What makes a better minibinder for a DUF6898 protein

The target is a DUF6898 domain-containing protein from Alphaproteobacteria.

Target sequence: MNYAPDTGRGAGQPVRLGEVLFEFSAVGNSVKVCAVDTDTLVEATIFGPVSAGEPALRHAALQKLRYVLRKKQAEADTNKRLYA

Starting binder: SRTREAVIKIFKKMYKNVSEEDKKKIEKELEIVKDVSDEEAKERLAEVLFQIYKSGSEKHGGEVSEDEAKEMREIYREVVEILIAQQ

Modelled complex:
Amino acid sequence: MNYAPDTGRGAGQPVRLGEVLFEFSAVGNSVKVCAVDTDTLVEATIFGPVSAGEPALRHAALQKLRYVLRKKQAEADTNKRLYA
Amino acid sequence: SRTREAVIKIFKKMYKNVSEEDKKKIEKELEIVKDVSDEEAKERLAEVLFQIYKSGSEKHGGEVSEDEAKEMREIYREVVEILIAQQ
Repeated sequence: MNYAPDTGRGAGQPVRLGEVLFEFSAVGNSVKVCAVDTDTLVEATIFGPVSAGEPALRHAALQKLRYVLRKKQAEADTNKRLYA
Repeated sequence: SRTREAVIKIFKKMYKNVSEEDKKKIEKELEIVKDVSDEEAKERLAEVLFQIYKSGSEKHGGEVSEDEAKEMREIYREVVEILIAQQ
């Protein structure tokens, strides 16, 4: 495959994740949440209010992890077009 | 409203570790939040969370790009909606 179609840029292709691990750490009155995709070892970190609760904080960290993975995939797709 | 005041109280506890400059900006923003529509309050509260996030990233030498800022504001808007629904 020498070219990625332009329809791939900015398209909402789902980012595949392996098992995601979460670490919660107190930082004053905030919580630091680190999400790690075990398939790629990519991490994302957010800070949030402790009172939002773990489900909301996990969801926020997961969304940032998806964003980081989407950026990495978009960079890879661009490089393929430049060097194809 | 009582819900909005509860969220403001939560956020006031979160920025003790930011710079004094950022703390003053956040405090001014939280005063504005008291007097705006519900939709504008959500937007401004999400901005406060984003500014706390950005301050932490900059302490560790990172820069927050415009693309990342847009994503993080959207993420924090969801967090704010959850906080409001819990109060």

None of these binders has been made or tested; structures and binding outcomes alike are computed predictions.

1. Q: The starting binder is our template, the best design so far. Its Lys16 grazes target Asn29, while Asp67 hydrogen-bonds to target Tyr67 and forms a salt bridge with target Lys71. Are Lys16Tyr and Asp67Ser tolerated without loss of predicted affinity?

A: Yes, predicted affinity is about unchanged, and the template stays. Tyr16 rests on target Val27, and Ser67 keeps the hydrogen bond. The salt bridge goes, so it may be dispensable.

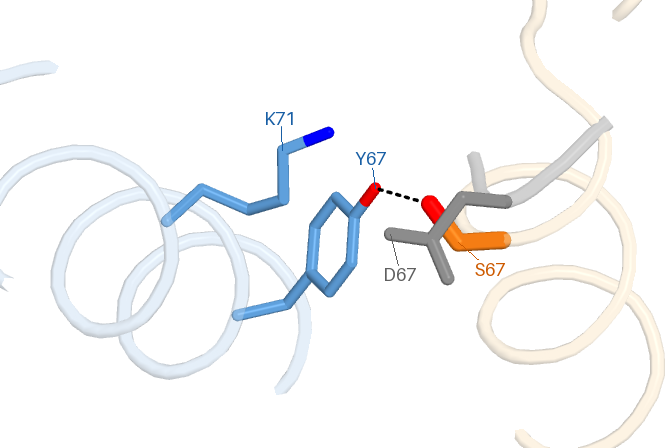
Asp67Ser beside target Tyr67 and Lys71, with the old side chain gray, the new one orange and the target's residues blue. Only one of the repeated predictions is pictured each time, with dashes for its possible hydrogen bonds; the discussion ignores those that don't recur across predictions.

2. Q: Binder Asp67 engages target Tyr67 and Lys71, and binder Glu78 brushes target His59. Would Asp67Asn with Glu78Asp strengthen the grip?

A: No, modelled binding stays roughly where it was. Asn67 only skims target Tyr67, and the shorter Asp78 makes no lasting contact. Neither original contact seems essential.

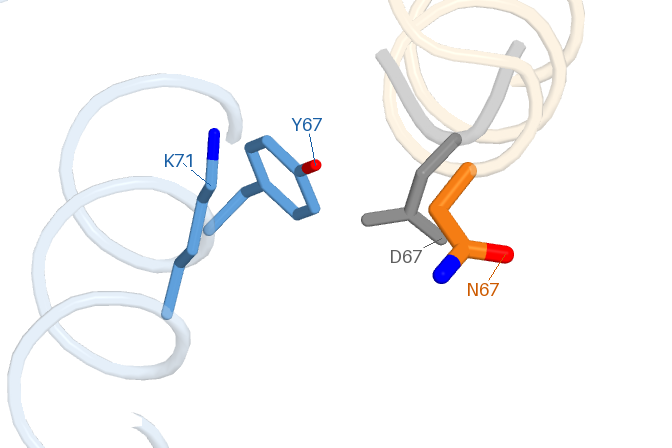
Asp67Asn near target Tyr67 and Lys71.

3. Q: Ile75, in the binder's fourth helix, sits against Ala60, Gln63 and Lys64 of a target helix. Does Ile75Tyr represent an improvement?

A: No, a large predicted regression. No reliable binding arrangement emerges, probably because the bulky ring cannot fit where isoleucine nestles.

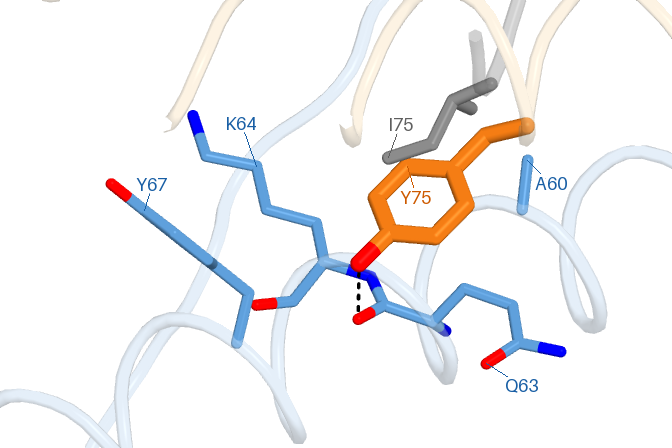
Ile75Tyr among target Ala60, Gln63, Lys64 and Tyr67.

4. Q: Is Asp67Val, replacing the binder's polar link to target Tyr67 and Lys71, tolerated without loss of affinity?

A: No, predicted affinity drops. Valine leans on target Tyr67 but makes neither polar bond. Since the serine and asparagine variants hold their ground, this spot seems to prefer polarity, with or without charge.

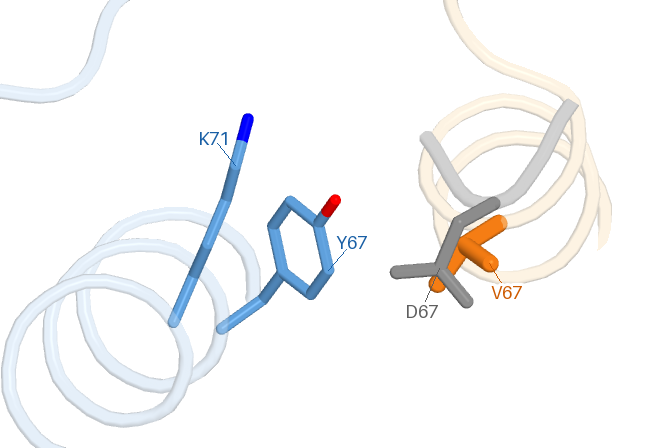
Asp67Val beside target Tyr67 and Lys71.

5. Q: Binder Lys16 just reaches target Asn29, while binder Glu71 lies against target Tyr67 and pairs with target Arg70. Would Lys16Leu with Glu71Asp tighten the grip?

A: No, the predicted grip is far weaker, and the binder's placement becomes uncertain. Aspartate may be too short to reach Arg70, though the two replacements cannot be separated here.

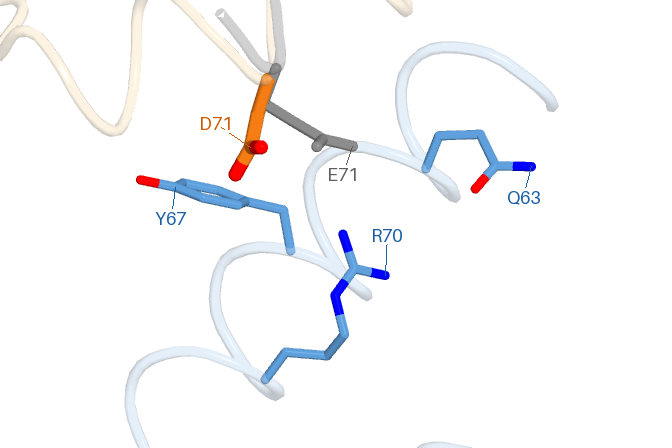
Glu71Asp, overlaid on the template's pose, with target Gln63, Tyr67 and Arg70.

6. Q: Gln86, near the binder's end, hydrogen-bonds to the backbone of target Ala52. Does Gln86Ala improve binding?

A: No; predicted binding is neither better nor worse. Alanine makes no steady contact, which suggests that this peripheral bond contributes little.

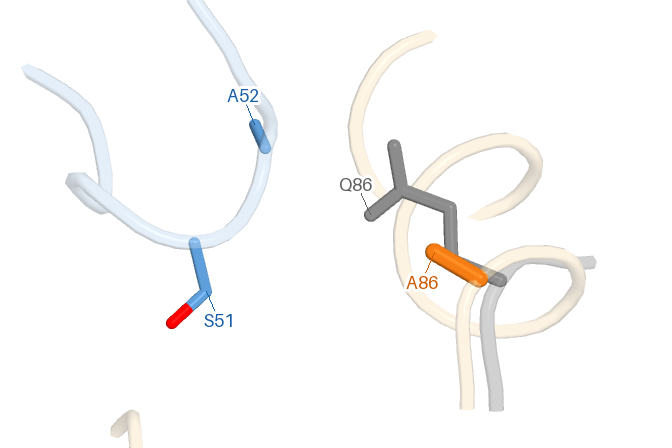
Gln86Ala near target Ser51 and Ala52.

7. Q: Tyr53, in the binder's third helix, hydrogen-bonds to target Lys64, and binder Ile75 touches target Ala60, Gln63 and Lys64. Are Tyr53Leu and Ile75Val tolerated together?

A: No, much predicted affinity is lost. Leu53 rests on target Phe47, and Val75 keeps only Ala60 and Gln63. Both positions let go of Lys64, a plausible cause, though neither replacement is isolated.

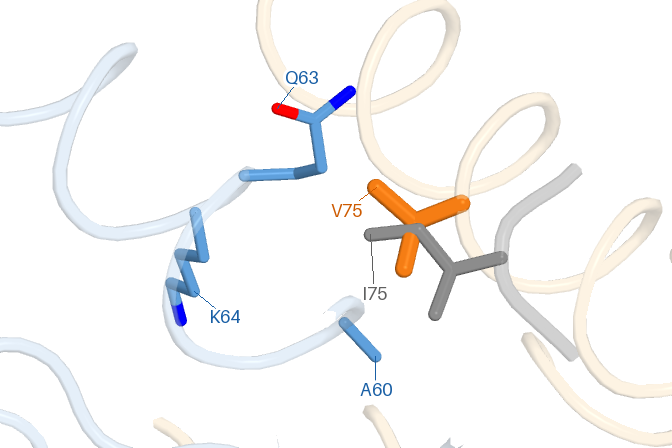
Ile75Val facing target Ala60, Gln63 and Lys64.

8. Q: Binder Tyr76 lies against target Phe47 and hydrogen-bonds to its backbone, while binder Gln86 bonds to target Ala52. Would Tyr76Gln with Gln86Ile strengthen binding?

A: No, modelled binding weakens greatly, leaving no trustworthy pose. Since step 6 gives up Gln86 harmlessly, losing the tyrosine is the likelier cause, although Ile86 could contribute.

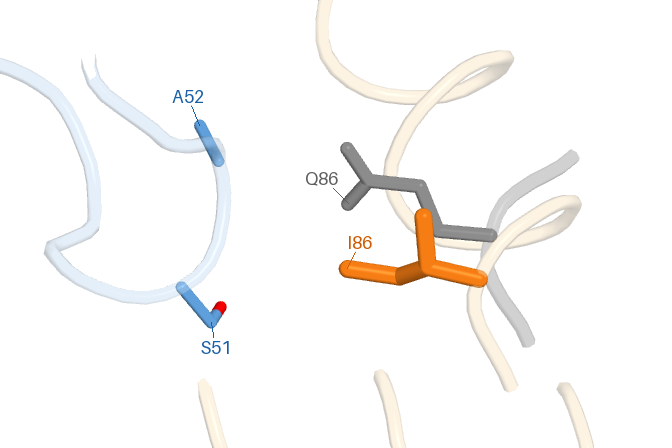
Gln86Ile near target Ser51 and Ala52.

9. Q: Binder Glu71 meets target Tyr67 and Arg70, and binder Met72 presses on target Lys64. Is Glu71Val with Met72Phe an improvement?

A: No, a predicted regression. Val71 still touches Tyr67 and Phe72 still touches Lys64, but the Arg70 salt bridge disappears, as do binder Asp67's polar bonds. Preserved packing apparently does not make up for them.

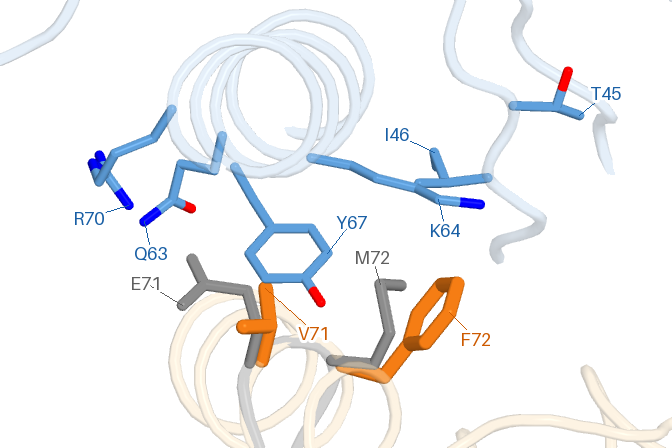
Glu71Val and Met72Phe with target Ile46, Lys64, Tyr67 and Arg70.

10. Q: Is Glu71Phe, at the binder's contact with target Tyr67 and Arg70, tolerated without loss of affinity?

A: No, predicted affinity falls sharply. The ring lies against target Gln63 and Tyr67 but offers Arg70 no opposite charge, which probably matters more than added nonpolar surface.

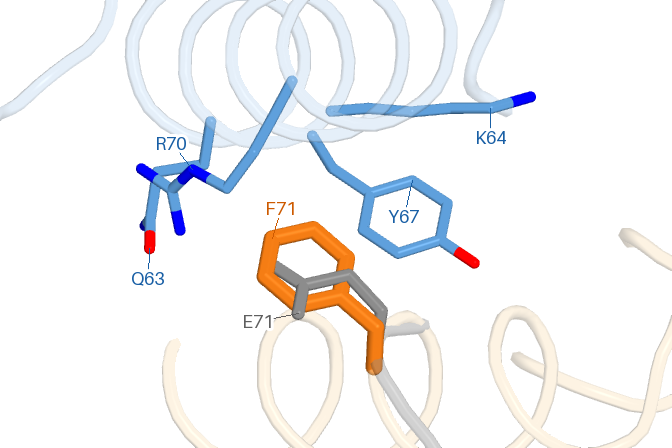
Glu71Phe among target Gln63, Lys64, Tyr67 and Arg70.

11. Q: Binder Leu49 rests on target Pro49, and binder Tyr53 hydrogen-bonds to target Lys64. Would Leu49Lys with Tyr53Glu strengthen the grip?

A: No, the computed grip is much weaker, with no dependable pose. Burying charges near the target's nonpolar Phe47 and Pro49 is probably costly, but either replacement could be responsible.

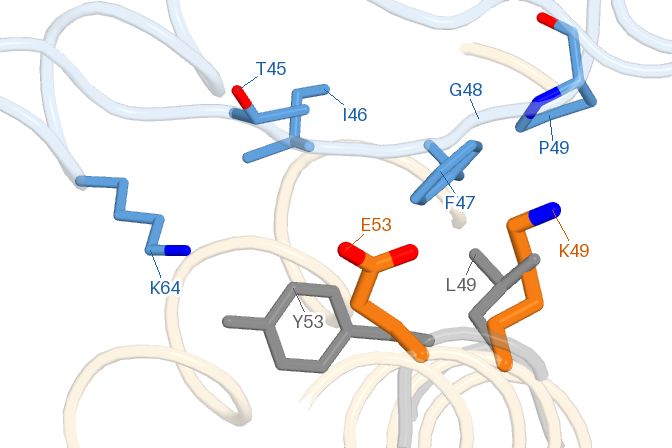
Leu49Lys and Tyr53Glu, overlaid on the template's pose, with target Phe47, Pro49 and Lys64.

12. Q: Binder Met72 and Ile75 both touch target Lys64, and Ile75 also meets Ala60 and Gln63. Does Met72Leu with Ile75Val improve binding?

A: No, predicted binding is far worse, and the binder finds no convincing position. Both side chains shorten, perhaps loosening the packing around Lys64. As in step 7, valine's own share is unknown.

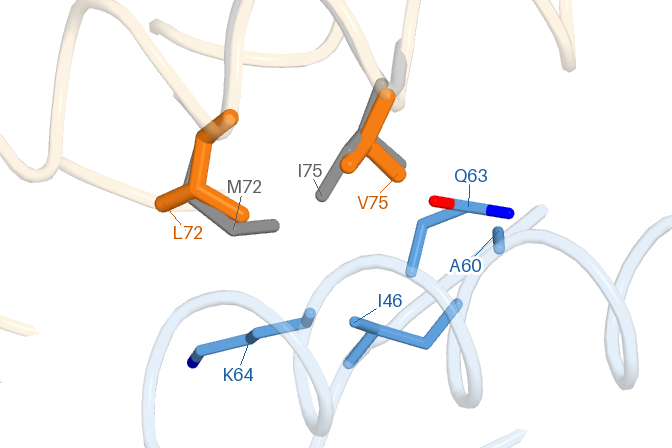
Met72Leu and Ile75Val with target Ile46, Ala60, Gln63 and Lys64.

13. Q: Binder Glu71 contacts target Tyr67 and Arg70. Is Glu71Met tolerated?

A: No, predicted affinity declines. Methionine lies along target Lys64 and Tyr67, but the Arg70 salt bridge is gone, along with the one from binder Asp67 to target Lys71. Length without charge seems insufficient.

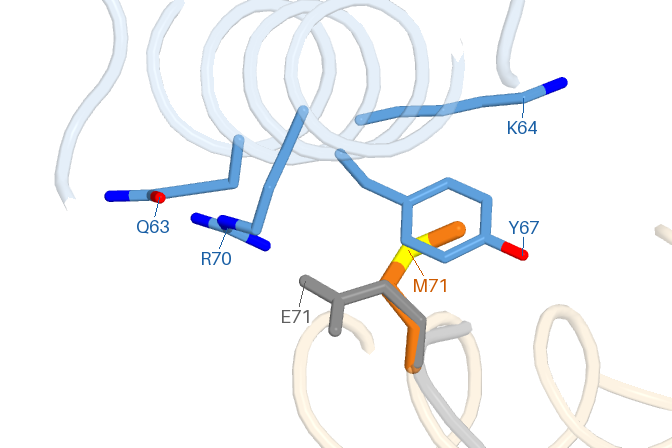
Glu71Met among target Gln63, Lys64, Tyr67 and Arg70.

14. Q: Would Ile75Leu strengthen the binder's hold on target Ala60, Gln63 and Lys64?

A: No, the modelled hold weakens drastically, and no clear pose remains. Leucine matches isoleucine in size but branches farther from the backbone, so this site appears to select for shape.

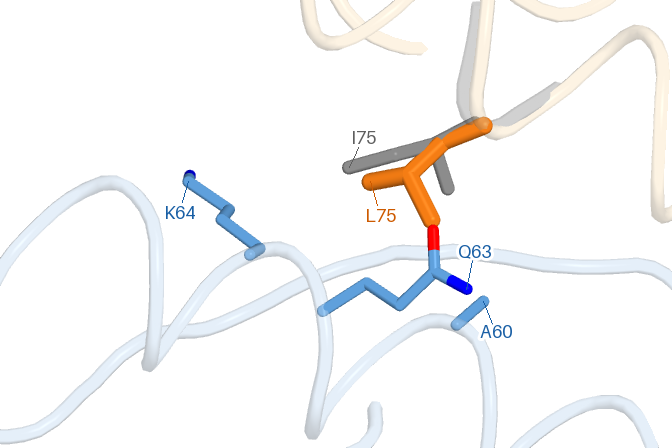
Ile75Leu facing target Ala60, Gln63 and Lys64.

15. Q: Lys13, in the binder's first helix, touches target Asn29 and shares a backbone hydrogen bond with it, while Ser57 in the third helix has no steady partner. Is Lys13Gln with Ser57Gln an improvement?

A: Yes, a predicted improvement, and both replacements enter the template. Gln13 touches Asn29 without the hydrogen bond, and Gln57 brushes target Lys64. These contacts do not explain the gain, and neither replacement can be credited alone.

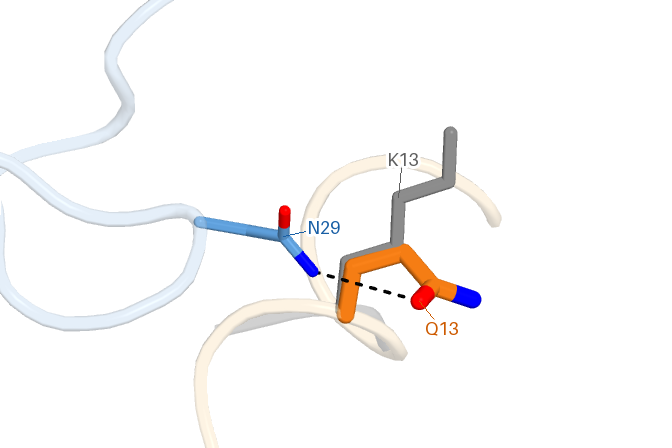
Lys13Gln beside target Asn29.

16. Q: Is Glu71Asp alone tolerated in the new template, where the glutamate touches target Tyr67 and pairs with target Arg70?

A: No, predicted affinity drops steeply. Asp71 still touches Tyr67 but misses Arg70, and binder Asp67 loses its hydrogen bond. The negative charge apparently needs glutamate's extra carbon to reach its partner.

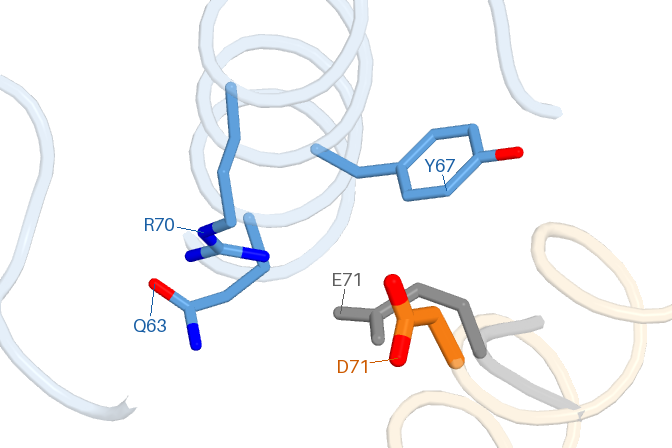
Glu71Asp with target Gln63, Tyr67 and Arg70.

17. Q: Ser55, in the binder's third helix, makes no steady target contact. Would Ser55Asp strengthen the grip?

A: Yes, predicted binding strengthens, and this becomes the template. Asp55 has no steady partner either, but the binder shifts. Its Asn17 now meets target Val50, and its Ile52 meets target Gly48 and Pro49, while contacts from binder Gln13 to Asn29, Met14 to Gly48 and Val79 to Pro49 lapse. The benefit seems indirect, perhaps arising from this new seating.

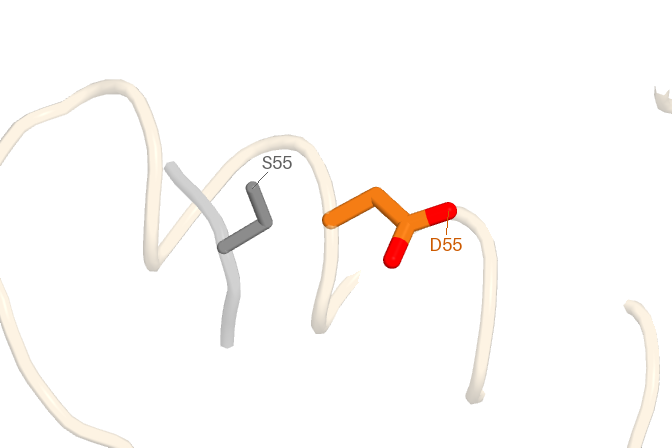
Ser55Asp, with no target residue close enough to draw.

18. Q: Binder Asn17 now rests on target Val50. Does Asn17Tyr improve binding?

A: No; predicted binding is about the same, and the template stays. Tyrosine also rests on Val50, so its extra bulk seems to add little.

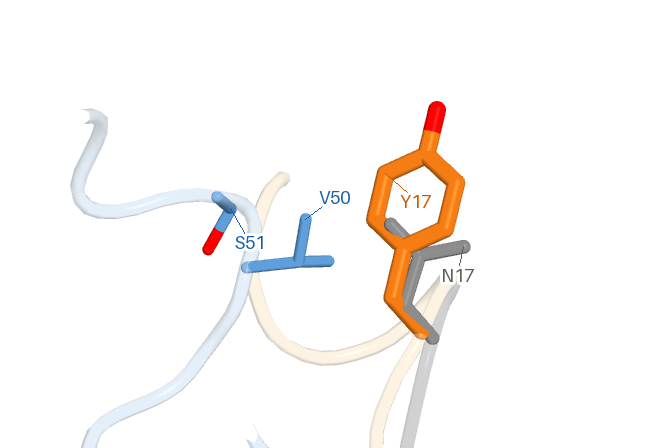
Asn17Tyr beside target Val50 and Ser51.

The best design is the template from step 17. It carries Lys13Gln, Ser55Asp and Ser57Gln, has a confidently modelled interface, and is predicted to bind far better than the starting binder.

Final binder: SRTREAVIKIFKQMYKNVSEEDKKKIEKELEIVKDVSDEEAKERLAEVLFQIYKDGQEKHGGEVSEDEAKEMREIYREVVEILIAQQ

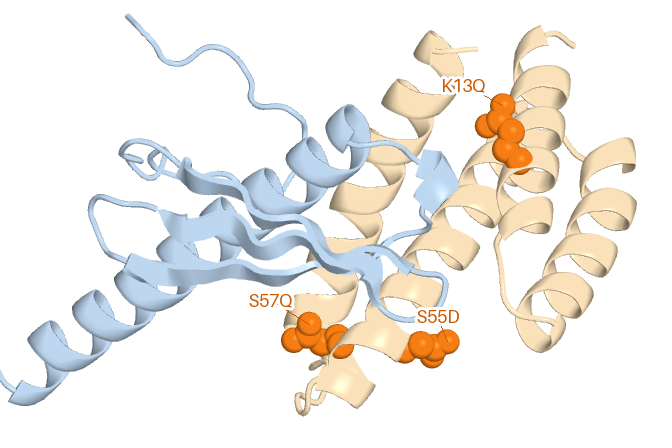
The final complex, with the target pale blue, the binder pale orange and the side chains that differ from the start as orange spheres.

So what does this target want? The predictions favor a close fit between the binder's fourth helix and the target helix bearing Ala60, Lys64, Tyr67 and Arg70. Binder position 75 favors isoleucine over leucine or tyrosine. Position 71 favors glutamate, long and negative enough to pair with target Arg70 and, in the final model, Arg9. Position 67 favors a polar side chain.

Around target Lys64, the final model retains binder Tyr53's hydrogen bond, Glu68's salt bridge and Met72's packing. Binder Leu49 and Ile52 cover target Pro49, and binder Tyr76 bonds to the backbone of target Phe47. These are worth keeping, though Leu49, Tyr53, Met72 and Tyr76 are replaced only in pairs, and Ile52 and Glu68 never.

The predictions argue against reshaping Ile75, shortening Glu71 or making it nonpolar, and introducing charges at both 49 and 53. Binder positions 17 and 86 appear forgiving, and the predicted gains come from replacements at the edge of the interface or outside it, with the central side chains left intact.